# A minibinder against a COQ10 START domain

The target was the coenzyme Q-binding protein COQ10 START domain-containing protein from Planctomycetaceae, possibly represented here by one domain. Its site spanned strands carrying R38, A55, Q57 and M61 through K64, a loop carrying F59 and G60, and a helical region with I118, I121, M122 and R127. Structures and binding outcomes alike came from computation, not measurement.

Target sequence: MPNFSHETVLSAPIDQVFDFLVQPENLSRISPPEAGLRFLDAPDRFSAGVEFQFAVQTFGMVQKITHRITQFASPLQFIEELVKGPLPKWIHTHDFVSVSDNETRIIDHIEFEPPGGIVGIMLTENRIIEHMEDGLFYRHQQLEKFLVKAG

Starting binder: DLFDDPDGPFSPDYRRRQRQEFLDEFADKVEASLGNPDLSPEERAKLKQKFLDKLREGVEQLERILRENPEGISEEDVREILDFFLDVIDELSQ

Computed backbone of the complex, before any changes:
């Protein structure tokens, strides 16, 4: 099954990083603007077992997607899994490691099944990985601005 | 509302450009693959059949989207891609 991982280290305490990333409003603010991430039915904060719905735009189509939080262990991990959407399978694991009091390593691991049919010719697993790596890189750059911003 | 930003990723013009890029890239890939002069007639026929099989899978997926998720998704966007795939199937089938 195709998968990839992305890591970055942020100059912020682990509990602040985790708390920021489990709030859908914050995720919207740090996501690539071209993806158009919009939460449609989501809690103020993720918790174990919650389902939530969001919309994105990909390849000229608006997609409404439902994920579920299948693991939630503050401040170390949460996992979201696709329940309804454009791919057969999508599991996104968020791991957090305290490197020091003011440094946190974020590890994103994504497992997925690519789309079938002609879309699969165009949207290969390598293209999906590249798209998501670019998105995670953008997200973490924005996250640093919100959490590491000096007064 | 998803459509609040007239220049954003959900706007009709933005979606149309993204859709056109996707369809153009697909057409280029099909043309390049089937036009390879090194293919034997048998290899070309097998490749054409592989494209037809994948196109039919794509049509089924798009038809499912139209049946299951009409609200918050532009039916026009999905139908345009569906119509394109059906045209390619017709063309490849003779």
């Amino acid at each position: 099954m195709p998968n990839f991982s992305h890591e970055t280290v942020l100059s912020a305490p682990i509990d602040q990083v985790f708390d920021f990333l489990v709030q859908p409003e914050n995720l919207s603010r740090i996501s690539p603007p071209e993806a158009g991430l919009r939460f449609l039915d989501a809690p103020d904060r993720f918790s174990a077992g919650v389902e939530f719905q969001f919309a994105v735009q990909t390849f000229g189509m608006v997609q409404k997607i439902t994920h579920r939080i299948t693991q939630f262990a503050s401040p170390l991990q949460f996992i979201e899994e696709l329940v309804k959407g454009p791919l057969p399978k999508w599991i996104h694991t968020h791991d957090f490691v305290s490197v020091s009091d003011n440094e946190t390593r974020i590890i994103d691991h994504i497992e997925f099944e690519p789309p079938g049919g002609i879309v699969g010719i165009m949207l290969t697993e390598n293209r999906i990985i590249e798209h998501m790596e670019d998105g995670l890189f953008y997200r973490h750059q924005q996250l640093e601005k919100f959490l590491v911003k000096a007064g | 509302d998803l459509f609040d930003d007239p220049d954003g990723p959900f706007s009709p013009d933005y979606r149309r450009r993204q859709r056109q890029e996707f369809l153009d890239e697909f057409a280029d890939k099909v043309e390049a693959s089937l036009g390879n002069p090194d293919l034997s007639p048998e290899e070309r026929a097998k490749l054409k059949q592989k494209f037809l099989d994948k196109l039919r899978e794509g049509v089924e997926q798009l038809e499912r989207i139209l049946r299951e998720n009409p609200e918050g998704i532009s039916e026009e966007d999905v139908r345009e891609i569906l119509d394109f795939f059906l045209d390619v199937i017709d063309e490849l089938s003779q």

The binder had 94 residues, forming an N-terminal loop and three helices. Each step edited the working design, the best binder up to that point.

## The N-terminal loop and the helices

The first step was Y14→K, replacing a helix 1 tyrosine that only grazed the target's E34 and Q57. Predicted affinity went down. The variant could not be placed reliably on the target, and such light contacts did not explain the loss.

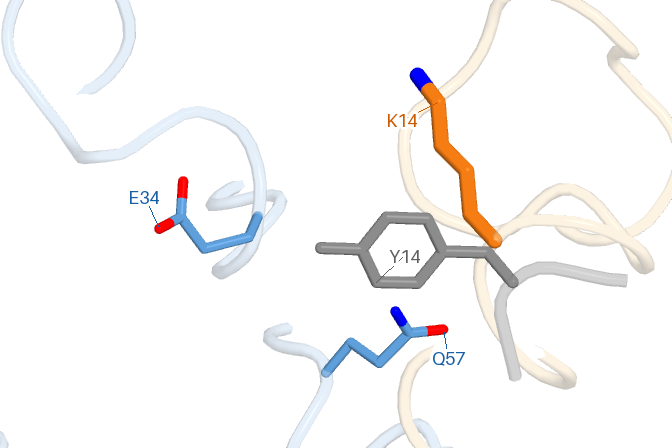
Y14→K near the target's E34 and Q57, with the old side chain gray, the new one orange and target residues blue. Only one of the repeated predictions is pictured each time, with dashes for its possible hydrogen bonds; the text goes by what most predictions agree on, which may be fewer bonds.

Next came E71→M + D77→L + F85→L. Loop residue E71 had no lasting contact; in helix 3, D77 brushed the target's G60, M61 and V62, and F85 rested on its I118. Our calculations indicated that the trio disfavored complex formation. No dependable pose emerged. A smaller side chain at 85 may have covered I118 less well, but two acidic groups had also gone.

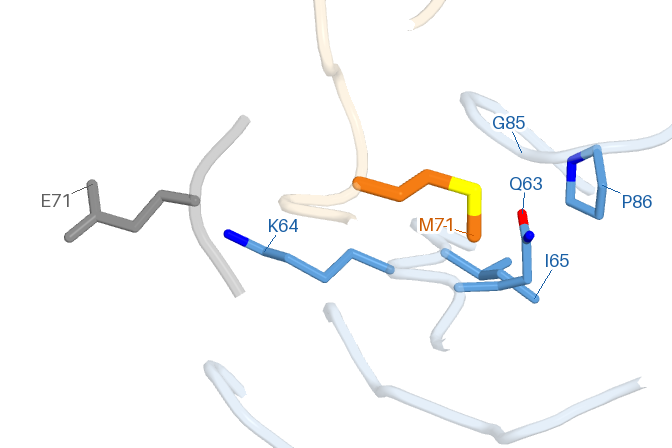
E71→M, with the variant laid onto the earlier pose, near the target's Q63, K64, I65, G85 and P86.

In L2→F + P9→F + A45→E, the old L2 had lain against the target's R38 and A55, and P9 against its E34, A35 and G36; A45 in helix 2 had no steady partner. The variant's predicted affinity came out far behind the working design's. Its placement was uncertain. Losing a rigid proline could have loosened the N-terminal loop, though no edit was isolated.

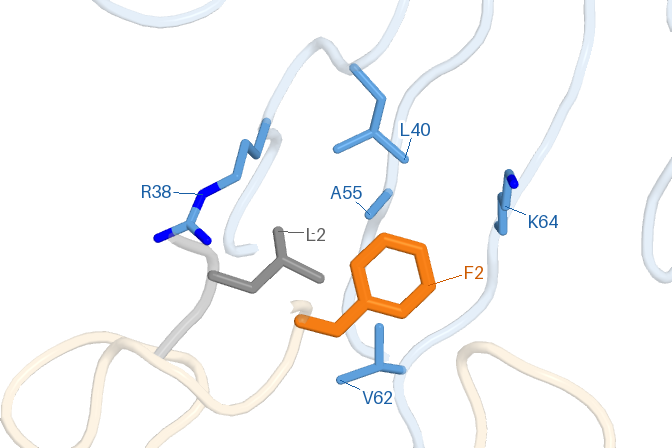
L2→F beside the target's R38, L40, A55, V62 and K64.

The step F10→L + F26→L + K29→Q involved three interface residues. F10 had spread across the target's G36, R38, A55, V56, Q57 and V62. In helix 1, F26 met the target's M122, and K29 hydrogen-bonded to the backbone of its I121. Modelled affinity dropped. There was no trustworthy pose, but leucines probably could not cover as much as the flat rings had, and the lysine's loss may have contributed.

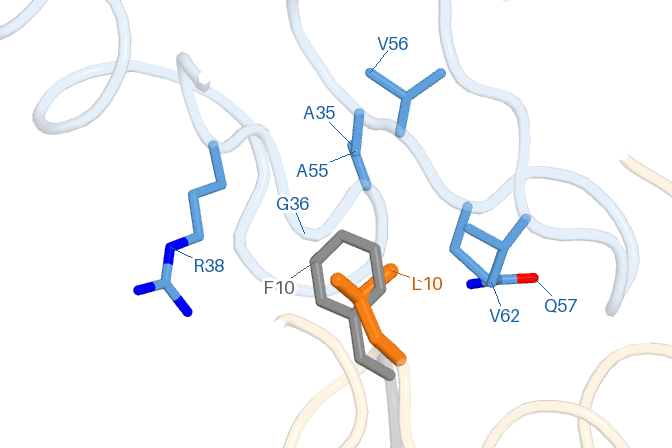
F10→L among the target's G36, R38, A55, Q57 and V62.

L2→Y alone replaced the leucine lying on the target's R38 and A55. The calculations found it neutral toward complex formation, and leucine stayed. The tyrosine settled on the target's V62, apparently trading one contact patch for another. This tolerance of a ring hinted that L2→F had not been the main problem earlier.

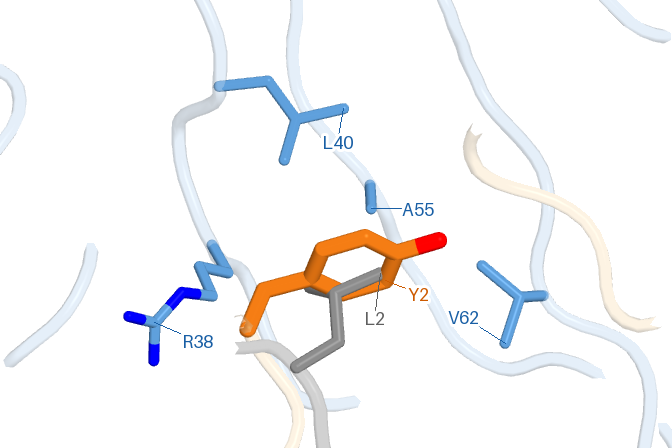
L2→Y with the target's R38, L40, A55 and V62.

## The loop between helices 2 and 3

N69→W changed a loop asparagine with no consistent target contact. The variant came out ahead in predicted affinity and became the working design. The tryptophan lay against the target's Q63, K64, K84, G85 and P86. The binder's G72 and S74 gained backbone hydrogen bonds to the target's K64 and V62, respectively, and the binder's Q61 reached the target's G116. The broad indole probably covered unused surface, including the nonpolar stems of lysines, and steadied the loop along the strand.

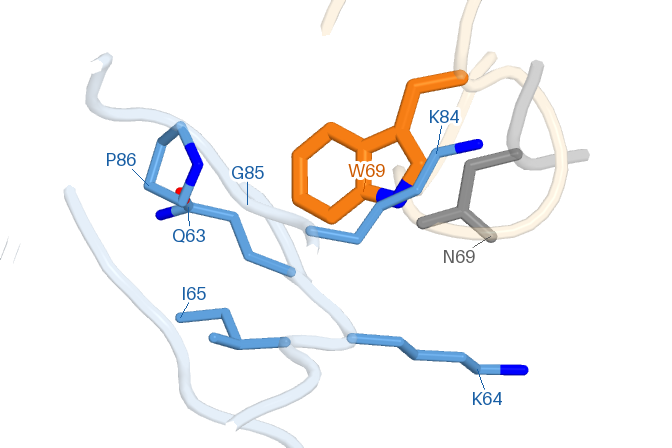
N69→W near the target's Q63, K64, K84, G85 and P86.

In the same loop, I73→Y replaced an isoleucine resting on the target's Q63. Computed affinity fell. Tyrosine still met Q63, but the binder's W69 left the target's P86, and the S74 backbone bond and Q61 contact disappeared. The binder's R15 gained the target's V62, while its K29 approached the like-charged target R127. The larger ring seemed to have disturbed the loop's seating.

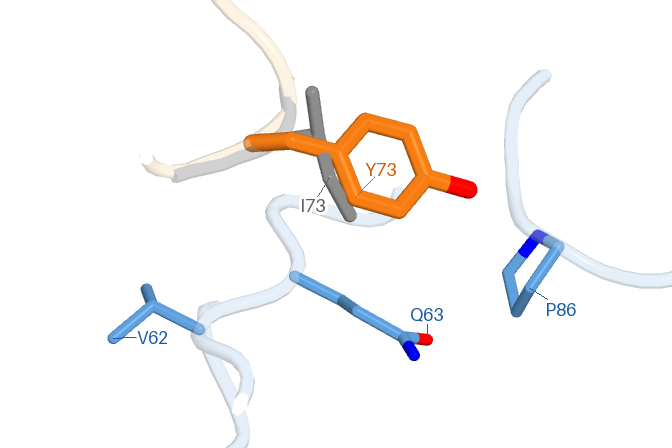
I73→Y beside the target's V62, Q63 and P86.

D13→E + I65→M altered residues in helices 1 and 2, neither in regular contact with the target. Our calculations indicated no real effect on complex formation, and the pair was set aside. E13 remained unengaged and M65 skimmed the target's Q63. The binder's F51 gained the target's I121, but its Q61, W69 and I73 each lost a contact, perhaps balancing the gain.

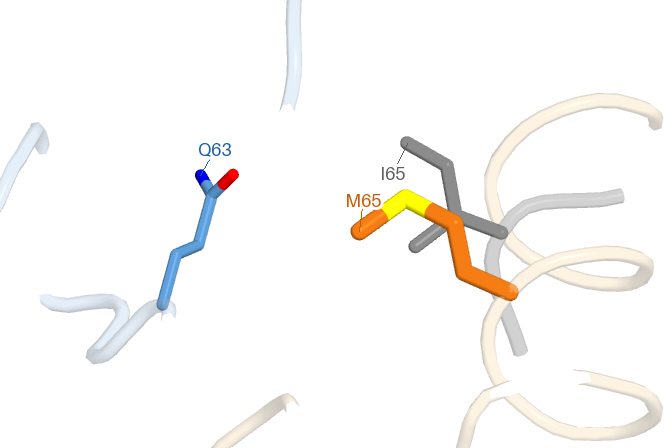
I65→M beside the target's Q63.

## Around the target's Q57 to Q63 segment

Q18→A shortened a helix 1 glutamine that leaned on the target's Q57. Predicted affinity came out even with the working design, which was retained. Alanine lightly touched the target's Q57, F59 and G60, and the binder's R19 lost its hydrogen bond to the G60 backbone. The glutamine was apparently dispensable.

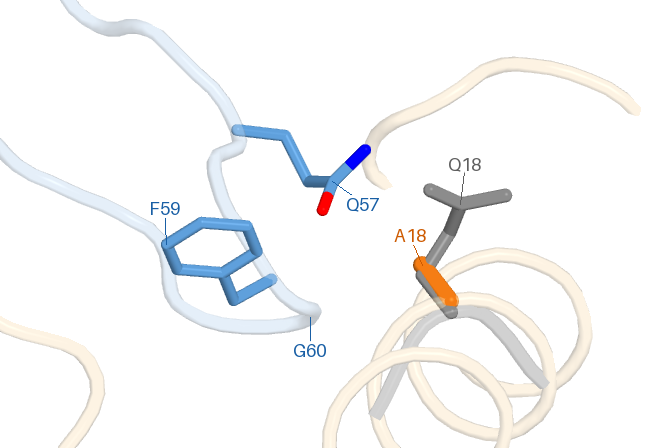
Q18→A facing the target's Q57, F59 and G60.

Y14→F + Q18→A + R44→K combined that edit, again removing the glutamine on the target's Q57, with two conservative ones. Y14 had grazed the target's E34 and Q57, while R44 in helix 2 had no steady partner. Expected affinity went down. F14 pressed more closely on E34 and Q57, and A18 made the same light contacts, but the binder's I73 left the target's Q63. Since Q18→A alone was neutral, the added edits were implicated. Both replacements of Y14 had now appeared in weaker predictions, suggesting, without proving, a role for its hydroxyl-bearing ring.

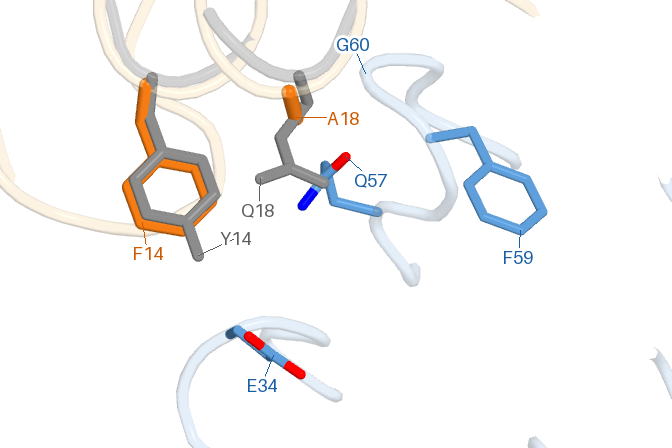
Q18→A and Y14→F near the target's E34, Q57, F59 and G60.

Q18→A + L66→A took away the same Q57-facing glutamine along with a helix 2 leucine that had no stable target contact. The calculations indicated that this pair favored complex formation, and both edits entered the working design. A18 now sat against the target's F59. The binder's F3 and R15 gained the target's V62, and its K29 lay on the target's I121. Lost were the D1 and R19 hydrogen bonds and L2's contact with the target's A55. Given the neutral result for Q18→A alone, L66→A seemed necessary for the gain. A66 remained unengaged, so it may have acted indirectly, letting the helices settle differently.

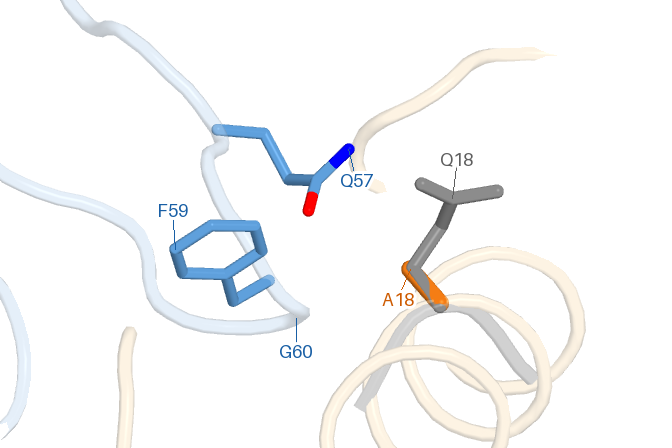
Q18→A with the target's Q57, F59 and G60.

E21→A + I65→M changed a noncontacting helix 1 glutamate and an isoleucine that now touched the target's Q63. The variant's modelled affinity came out level, and neither edit was kept. A21 found no partner. M65 reached the target's M61 as well as Q63, while the binder's L62 lost M61, so one nonpolar contact apparently replaced another.

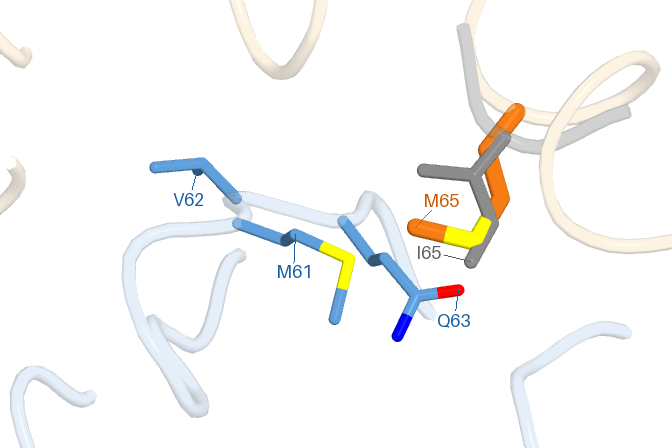
I65→M near the target's M61, V62 and Q63.

## The face against the target's I118, I121 and M122

F22→V + K54→N + F85→V shrank one side chain in each helix. F22 had bridged the target's F59 and M122. K54 had lain along its G117 and I121, with a backbone bond to I118, and F85 had rested on I118. Predicted affinity declined. V22 kept both partners, N54 lost G117 but kept the backbone bond, and V85 no longer held any contact. The binder's N-terminal contacts rearranged, and its A18 left the target's F59. Shorter side chains probably covered this nonpolar patch poorly, although their separate effects were unknown.

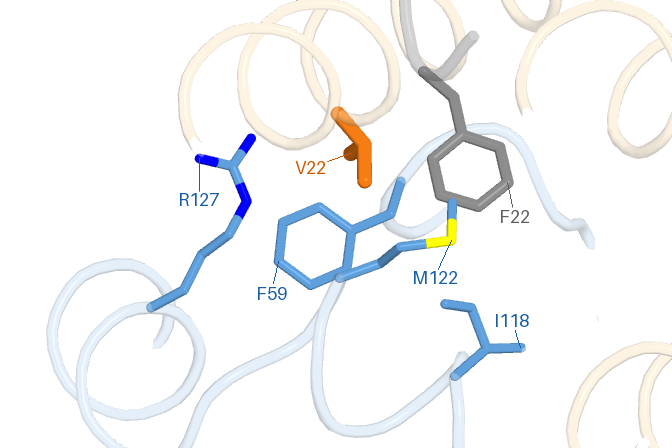
F22→V among the target's F59, I118, M122 and R127.

F51→A removed a helix 2 ring that lay against the target's I121. Our calculations indicated that this strongly disfavored complex formation. Alanine made no lasting contact, and distant parts shifted too: the binder's F3 left the target's V62, A18 left F59, and P9 lost its backbone bond to Q57. New contacts by the binder's L2 and P9 did not compensate. F51 probably both covered I121 and supported the binder's own helical packing.

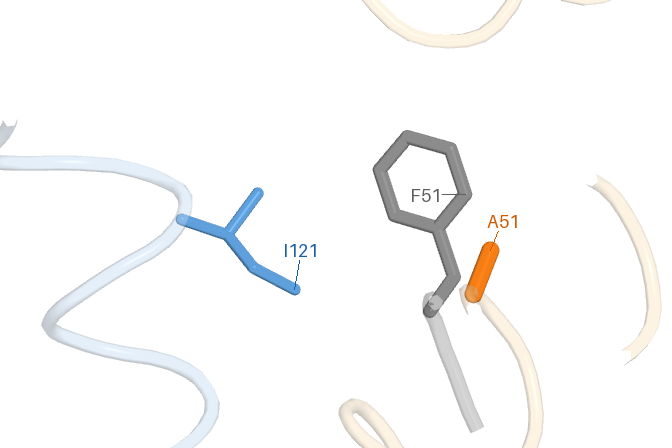
F51→A opposite the target's I121.

D13→E + K50→Y + L92→A changed one residue in each helix, none with a steady target partner. The variant came out ahead in computed affinity, and all three edits joined the working design. Y50 brushed the target's I121, while E13 and A92 stayed unengaged. The binder's K29 gained the target's M122, and its K54 lay against I118 as L55 withdrew. Tyrosine may have extended the cover around I121, but so light a contact could not establish which edit helped.

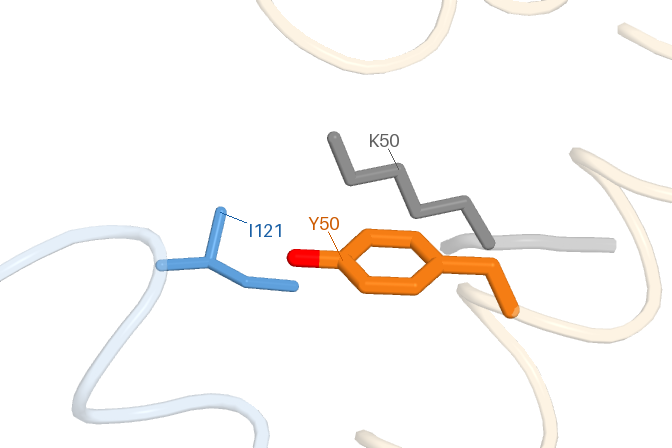
K50→Y beside the target's I121.

K29→I + E63→Q replaced the lysine lying on the target's I121 and M122 and a noncontacting helix 2 glutamate. Predicted affinity stayed flat, and the working design stood. I29 kept both partners and the binder's Q63 found none, while F26 lost the target's M122. Position 29 seemed to serve through nonpolar contact, which a lysine stem or an isoleucine could supply.

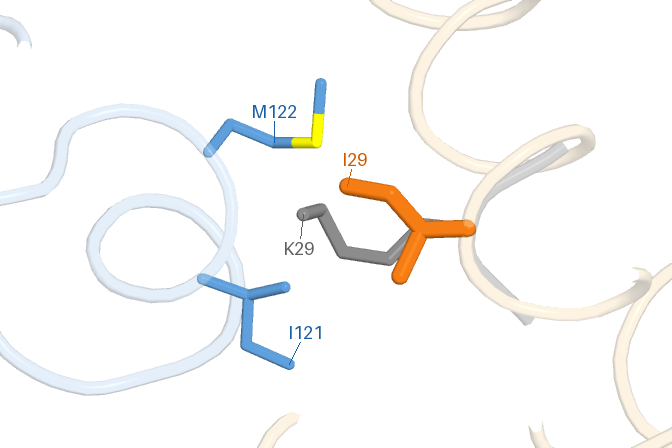
K29→I against the target's I121 and M122.

## What the target wants from a binder

The best design carried D13→E + Q18→A + K50→Y + L66→A + N69→W + L92→A. Its predicted binding was far better than the starting binder's, and its interface was modelled with confidence.

Final binder: DLFDDPDGPFSPEYRRRARQEFLDEFADKVEASLGNPDLSPEERAKLKQYFLDKLREGVEQLERIAREWPEGISEEDVREILDFFLDVIDEASQ

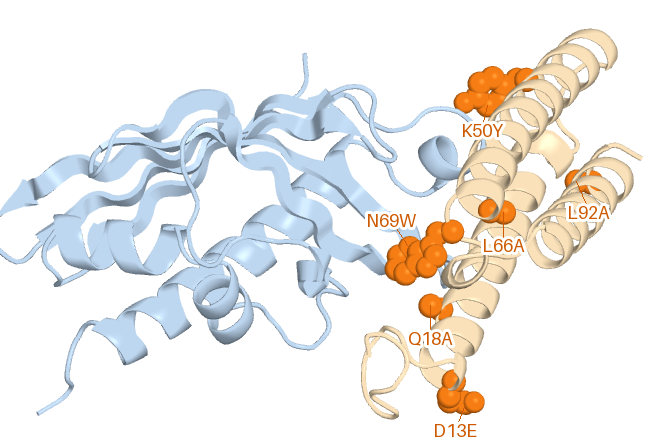
The final complex, with the target pale blue, the binder pale orange and side chains that differ from the start as orange spheres.

The predictions favored large aromatic side chains on two separate surfaces, with the clearest evidence at binder positions 51 and 69. F51 covered the target's I121. W69 finally lay across the target's L40, A55, V62, Q63 and K64, while the binder's G72 paired with the V62 backbone.

Grouped edits also argued for keeping the binder's P9 and F10 over the target's G36 and nearby strands, and F22, F26 and F85 around its F59, I118 and M122. The long stems of the binder's K29 and K54 added nonpolar cover. Salt bridges joined binder E25 to target R127 and binder E68 to target K84, though neither was tested.

A small alanine at binder position 18 suited the target's F59 when paired with A66, and positions 2, 29 and 65 accepted some alternatives. The predictions disfavored shrinking the interface rings, above all F51, putting lysine in place of Y14, and enlarging I73 to tyrosine.